Nanobody design against a bacterial RelE/StbE family addiction module toxin

Target sequence: MIKSFADSETEKIWKGYKSSKLPPEIHKRAFAKLLIINSAEKEDDLRIPPGNKFEHLLGDLKDYYSIRINNQWRIQFKFLNNEAYEVQIVDYH

Starting nanobody: QVQLVESGGGLVQPGGSLRLSCVDSRSIFEYSIHNWYRQAPGKERELVAALEPFDFTDYADSVKGRFTISRDNAKNTVYLQMRDLKPEDTAVYYCNLLDLVGRGENPWGQGTQVTVSS

The predicted pose of the binder on its target:
């Protein structure tokens, strides 16, 4: 379950509001990926479907994971047991 | 209560086509993922295709460009259209539902056999 967000724009998407700062074309898929994060009970649940490209991040973000929205955008978060924290849609060039 | 019934398998020549069907008795497609998996003898079950909310799709690299997942909500049916079939596609194909707003519900179908041989 999602317990917290790292920014207001990601929280808007989750609550069904439009974001003026995030591209409109990713709103539906971002919401679908947020549903997957919210439903996950363990890390392995996030590997399905494989297009999530679920990964554990490195360096300064070593406590974080990500899943893919598209070629450019990802959702970054902390995950422990069935809880997700600091959930954020990020531009991943 | 939730039942998934696969059909459409069979024997086909290499290069041939089949369309698999998965009928969902509950007709609940919103905020769910419908998956197709396959399992060849002696191998682990592997995901082949997924239909995400809002009809976004995902495919295993081994089938990308050859398989298409789709649905018909009026018939409560999810399809896997398989083209350019190869002997390595031989497996039992299973459909599976992941309900993203419910918990613990993850029904499987009984499977349908696909055999690709000369």
């Amino acid at each position: 379950m999602i317990k917290s967000f790292a920014d207001s724009e990601t929280e808007k998407i989750w609550k069904g509001y439009k974001s003026s700062k995030l591209p409109p074309e990713i709103h539906k898929r971002a919401f679908a990926k947020l549903l997957i994060i919210n439903s996950a009970e363990k890390e392995d649940d996030l590997r399905i479907p494989p297009g999530n490209k679920f990964e554990h991040l490195l360096g300064d973000l070593k406590d974080y994971y990500s899943i893919r929205i598209n070629n450019q955008w990802r959702i970054q978060f902390k995950f422990l047991n069935n809880e997700a924290y600091e959930v954020q849609i990020v531009d991943y060039h | 209560q939730v039942q998934l019934v696969e059909s459409g398998g069979g024997l086909v020549q290499p290069g041939g086509s089949l369309r698999l069907s998965c009928v969902d008795s509950r007709s609940i497609f919103e905020y769910s993922i419908h998956n197709w998996y396959r399992q060849a003898p002696g191998k682990e079950r592997e995901l082949v295709a997924a239909l995400e909310p809002f009809d976004f799709t995902d495919y295993a690299d081994s089938v990308k460009g050859r398989f298409t997942i789709s649905r018909d909500n009026a018939k409560n049916t999810v399809y896997l259209q398989m083209r350019d079939l190869k002997p390595e596609d031989t497996a039992v194909y299973y459909c599976n539902l992941l309900d993203l707003v419910g918990r613990g519900e993850n029904p499987w179908g009984q499977g349908t056999q696909v055999t690709v041989s000369s």

The site was largely helical, taking in target K28, R29, F31, A32, K33, L35, I36, S39, D45 and P50 to N52, with loop residues A40, E41, I48 and P49. Numbering runs sequentially along each chain, not by an antibody scheme. All structures and binding effects here were computed, and none was measured.

At the start, the binder's CDR1 residues Y31 and I33 and CDR3 residue L100 covered target F31, L35 and I36. CDR2 spanned target K28 to K33 and the P49 to G51 segment, where framework L47 also rested. Each step made substitutions in the binder and was compared with the baseline, the best design up to then.

Step 1. Y31G with D58S scored below the baseline. Binder Y31 had lain against target F31 and L35, and glycine held neither. Binder S58 kept target P50 but lost the aspartate's contact with P49 and its hydrogen bond to the G51 backbone. Elsewhere, binder L47 reached target I48, and binder K64 came near the like-charged target K53. Either substitution could have been costly.

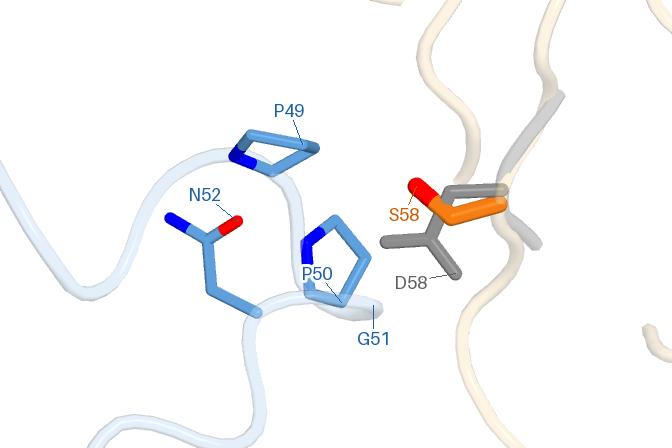
D58S beside target P49, P50, G51 and N52, with the old side chain gray, the new one orange and target residues blue. Throughout, dashed lines are the polar contacts of just the one model drawn; only those that persist from model to model count as bonds in the text.

Step 2. A50M reduced predicted binding. Methionine touched target P49 as alanine had, and binder R103 gained a hydrogen bond to the target N38 backbone. These contacts did not explain the decline, though the space beside the proline may have suited only a small side chain.

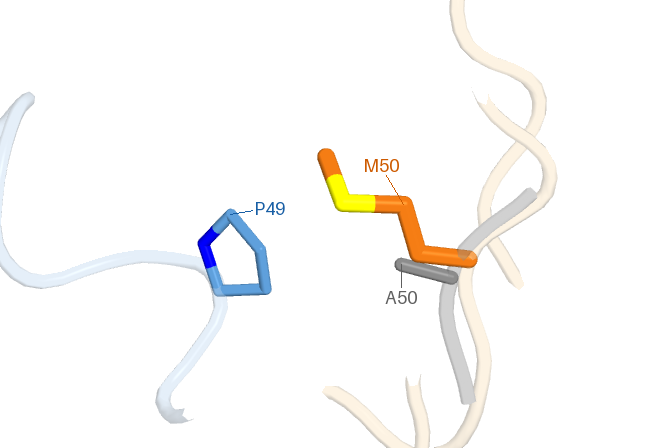
A50M beside target P49.

Step 3. With F56H and D58K, predicted affinity decreased sharply, and the binder could not be placed reliably. Binder F56 had rested on target K28 and R29, whose long hydrocarbon stems can accommodate an aromatic ring. Histidine was smaller and more polar, while K58 reversed a charge facing a basic surface. Both were plausible causes.

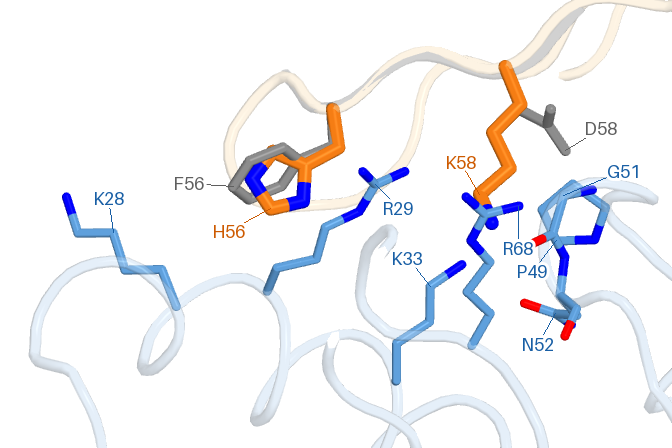
F56H and D58K laid onto the earlier design's pose, with target K28, R29, K33, P49, G51, N52 and R68.

Step 4. Y31V and T57Q weakened the modelled interaction. Valine made no lasting contact with target F31 or L35, while binder position 57 only grazed target R29 before and after. The visible loss was therefore at position 31, although a cost from glutamine could not be excluded.

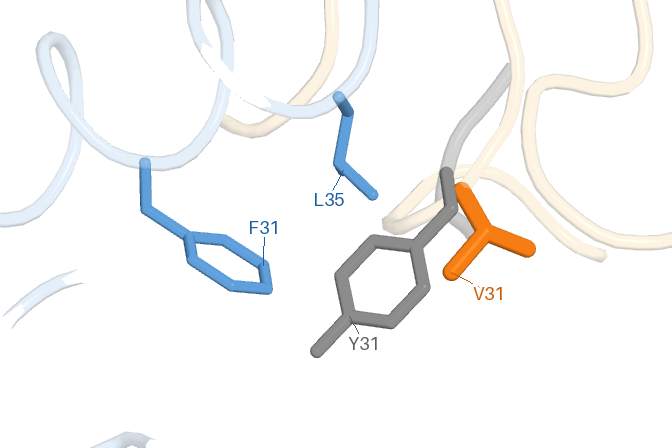
Y31V with target F31 and L35.

Step 5. Y31G combined with D58R scored far below the baseline. No dependable complex emerged. This variant differed from that of step 1 only at binder position 58, so arginine appeared more damaging there than serine. Its bulk or its positive charge may have clashed with the target's P49 to G51 segment and nearby basic residues.

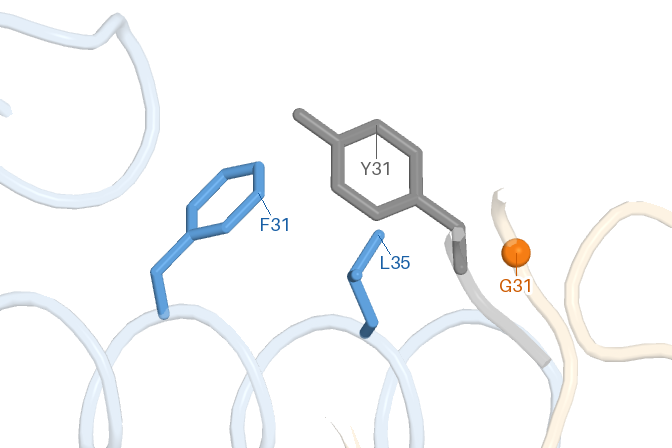
Y31G laid onto the earlier design's pose, with target F31 and L35.

Step 6. For P53A with D58Y, predicted binding was greatly reduced, and the binding geometry became uncertain. Binder P53 had sat against target A32 and probably stiffened CDR2. Tyrosine put a large neutral ring where aspartate had bonded to the target G51 backbone. Every large replacement at position 58 had now accompanied a severe decline, but always alongside another substitution.

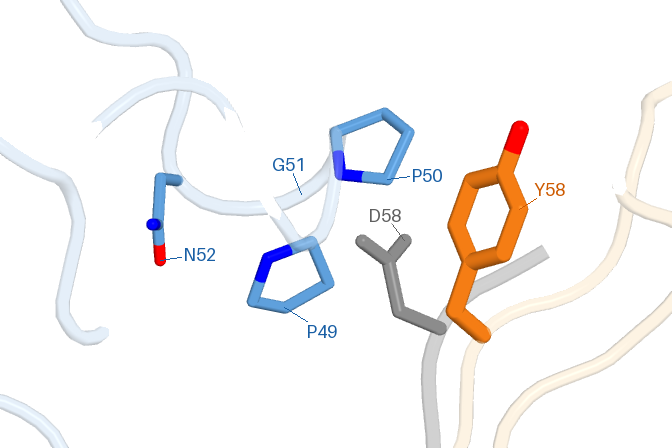
D58Y with target P49, P50, G51 and N52.

Step 7. Y31V on its own decreased predicted affinity. Contact with target F31 and L35 disappeared again, and binder F54 also left target A32. Valine was thus enough to cause a decline without the T57Q of step 4. Although hydrophobic, it was apparently too short to reach the patch that tyrosine covered.

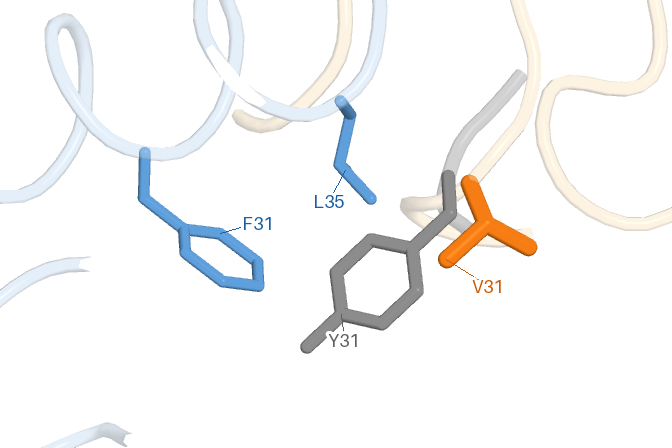
The single substitution Y31V with target F31 and L35.

Step 8. I33Q and E52Y made the modelled interaction much weaker, leaving no trustworthy placement. Binder E52 had formed salt bridges with target R29 and K33 and touched P49, while binder I33 had met target I36. The pair removed a complementary charge and made a hydrophobic contact polar, and their separate costs were unknown.

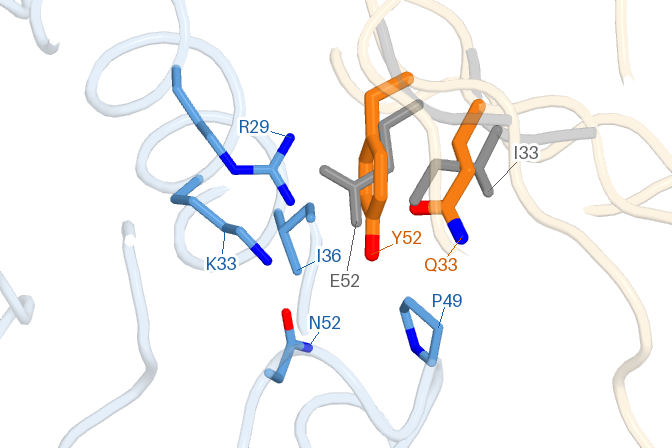
E52Y and I33Q with target R29, K33, I36, P49 and N52.

Step 9. L98I improved predicted binding and became the baseline. Leucine at this CDR3 position had no persistent target contact, whereas isoleucine brushed target I48. So light a touch was an incomplete explanation, and the β-branched side chain may also have steadied the base of the loop.

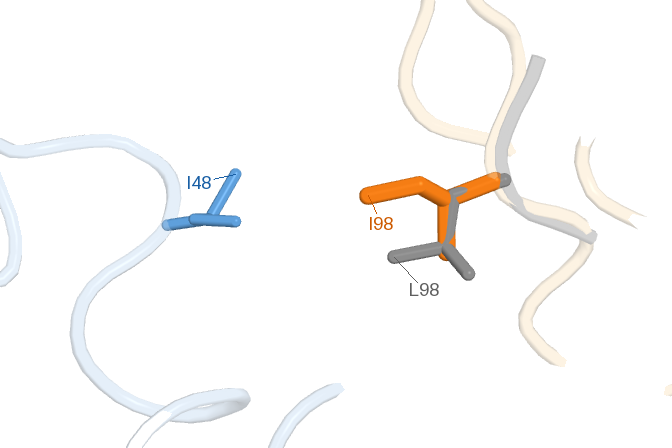
L98I with target I48.

Step 10. P53L with F54Y scored below the new baseline. Binder L53 still met target A32, and binder Y54 still met target K28 and F31, so the contacts gave no clear reason. Losing proline's backbone constraint, or adding a hydroxyl near a hydrophobic patch, might have been responsible.

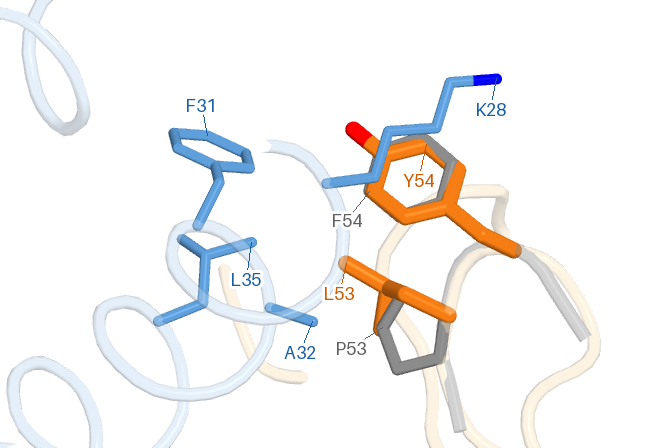
F54Y and P53L with target K28, F31, A32 and L35.

Step 11. Under Y31H, predicted affinity decreased. Histidine lost target F31 and only skimmed L35. Taken with glycine and valine, this suggested that the position needed tyrosine's reach and broad ring surface, which a smaller, more polar ring could not supply.

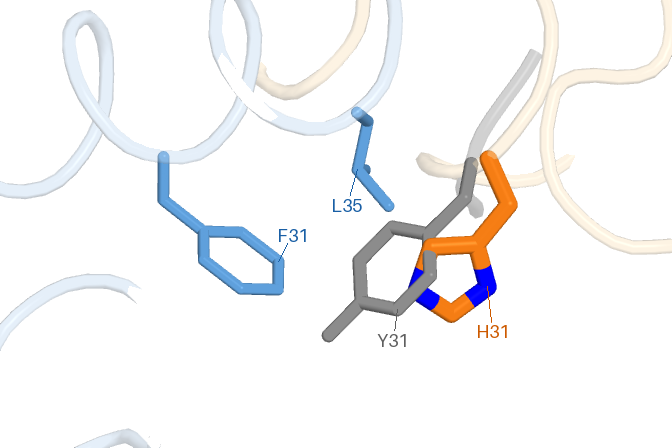
Y31H with target F31 and L35.

Step 12. F29I and S32A strengthened the modelled interaction, and both were carried forward with L98I. Neither CDR1 position engaged the target consistently before or after, so direct contacts did not account for the gain. One or both may have helped shape the loop that presented binder Y31 and I33.

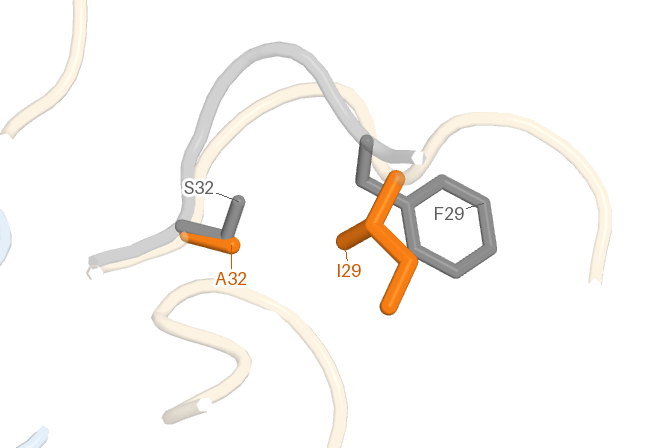
F29I and S32A, with no target residue close enough to be drawn.

Step 13. H34R with G102P scored above the baseline, and the pair was kept. Neither position had sustained target contact in either design, but the interface shifted. Binder P53 gained target L35, binder L100 moved from L35 to S39, and binder R103 gained a hydrogen bond to target S39. Proline may have restrained CDR3 favorably, though its effect could not be separated from that of R34 in CDR1.

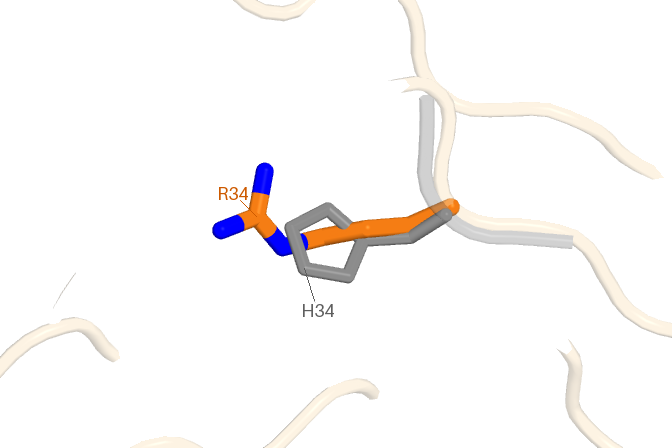
H34R, with no target residue close enough to be drawn.

Step 14. After L100Y and R103K, predicted binding was severely reduced, and the model settled on no reliable arrangement. Binder L100 had fitted against target I36 and S39. Binder R103 had lain along target S39 and D45, with a hydrogen bond to the first and a salt bridge to the second. Lysine preserved the charge but lacked arginine's spread of hydrogen-bond donors, and tyrosine added bulk, so either could have disrupted CDR3.

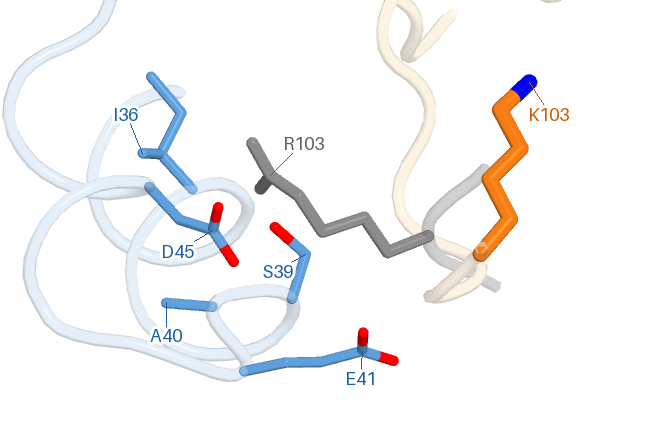
R103K laid onto the earlier design's pose, with target I36, S39, A40, E41 and D45.

Step 15. F54L left predicted binding essentially unchanged and was not adopted. Leucine kept target K28 but lost F31, while binder L100 regained target L35. These changes may have offset each other, and an aromatic ring seemed dispensable at binder position 54.

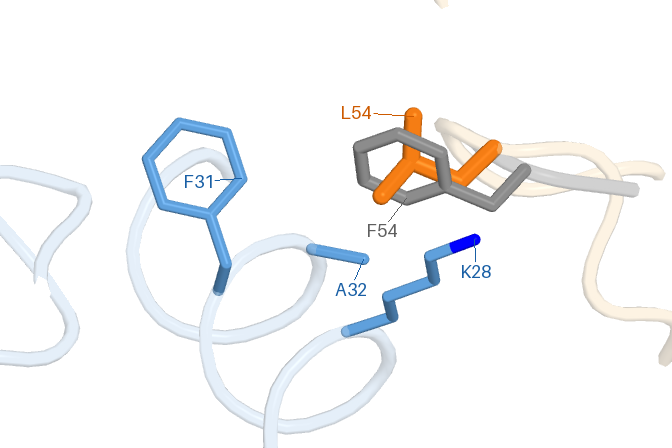
F54L with target K28, F31 and A32.

Step 16. L100F caused a large decrease in predicted affinity. Phenylalanine still touched target I36 and S39, but binder P53 lost target L35 and binder F56 lost target K28. Binder E105 also ceased to sit near the like-charged target D45, with no net benefit. The larger ring may have levered the binder away from the helix, which would also fit the tyrosine variant in step 14.

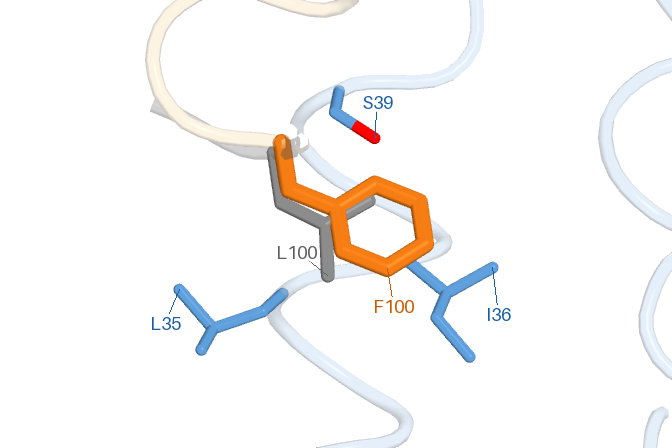
L100F with target L35, I36 and S39.

The best design overall came from step 13 and carried F29I, S32A, H34R, L98I and G102P. It scored far above the starting nanobody, and its interface was predicted with confidence.

Final nanobody: QVQLVESGGGLVQPGGSLRLSCVDSRSIIEYAIRNWYRQAPGKERELVAALEPFDFTDYADSVKGRFTISRDNAKNTVYLQMRDLKPEDTAVYYCNLIDLVPRGENPWGQGTQVTVSS

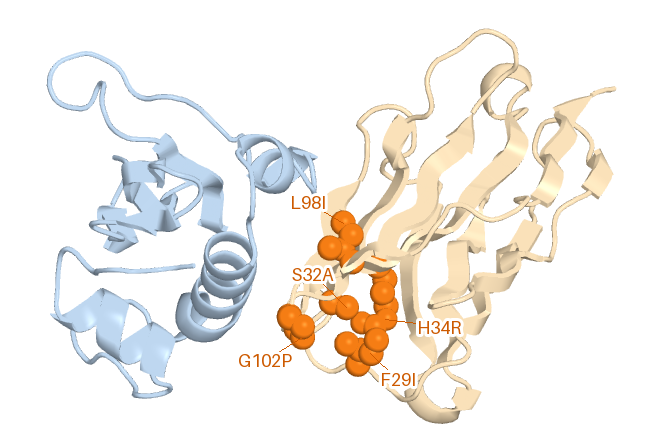
The whole final complex, with the target pale blue, the binder pale orange and side chains that differ from the start as orange spheres.

Against this target, the predictions favored well-fitted hydrophobic cover along the helix. Binder Y31 supplied a large ring for target F31 and L35, I33 met target I36 and P49, P53 met target A32 and L35, and L100 fitted target I36 and S39. Binder F54 and F56 covered the end around target K28, with leucine tolerated at 54. Binder A50 and L47 rested on target P49 and P50, respectively.

The favored polar contacts were acidic E52 against target R29 and K33, short acidic D58 at the target G51 backbone, and R103 against target S39 and D45. Support for these was less direct, since each was replaced only in a pair. Binder E105 remained near target D45, a possible repulsion that was never tested directly.

The predictions argued against smaller residues at binder position 31, methionine at 50, aromatic rings at 100 and, more tentatively, bulky or positive residues at 58. All the gains came from positions with little or no target contact, which suggested keeping the main contact residues and refining the loops that hold them.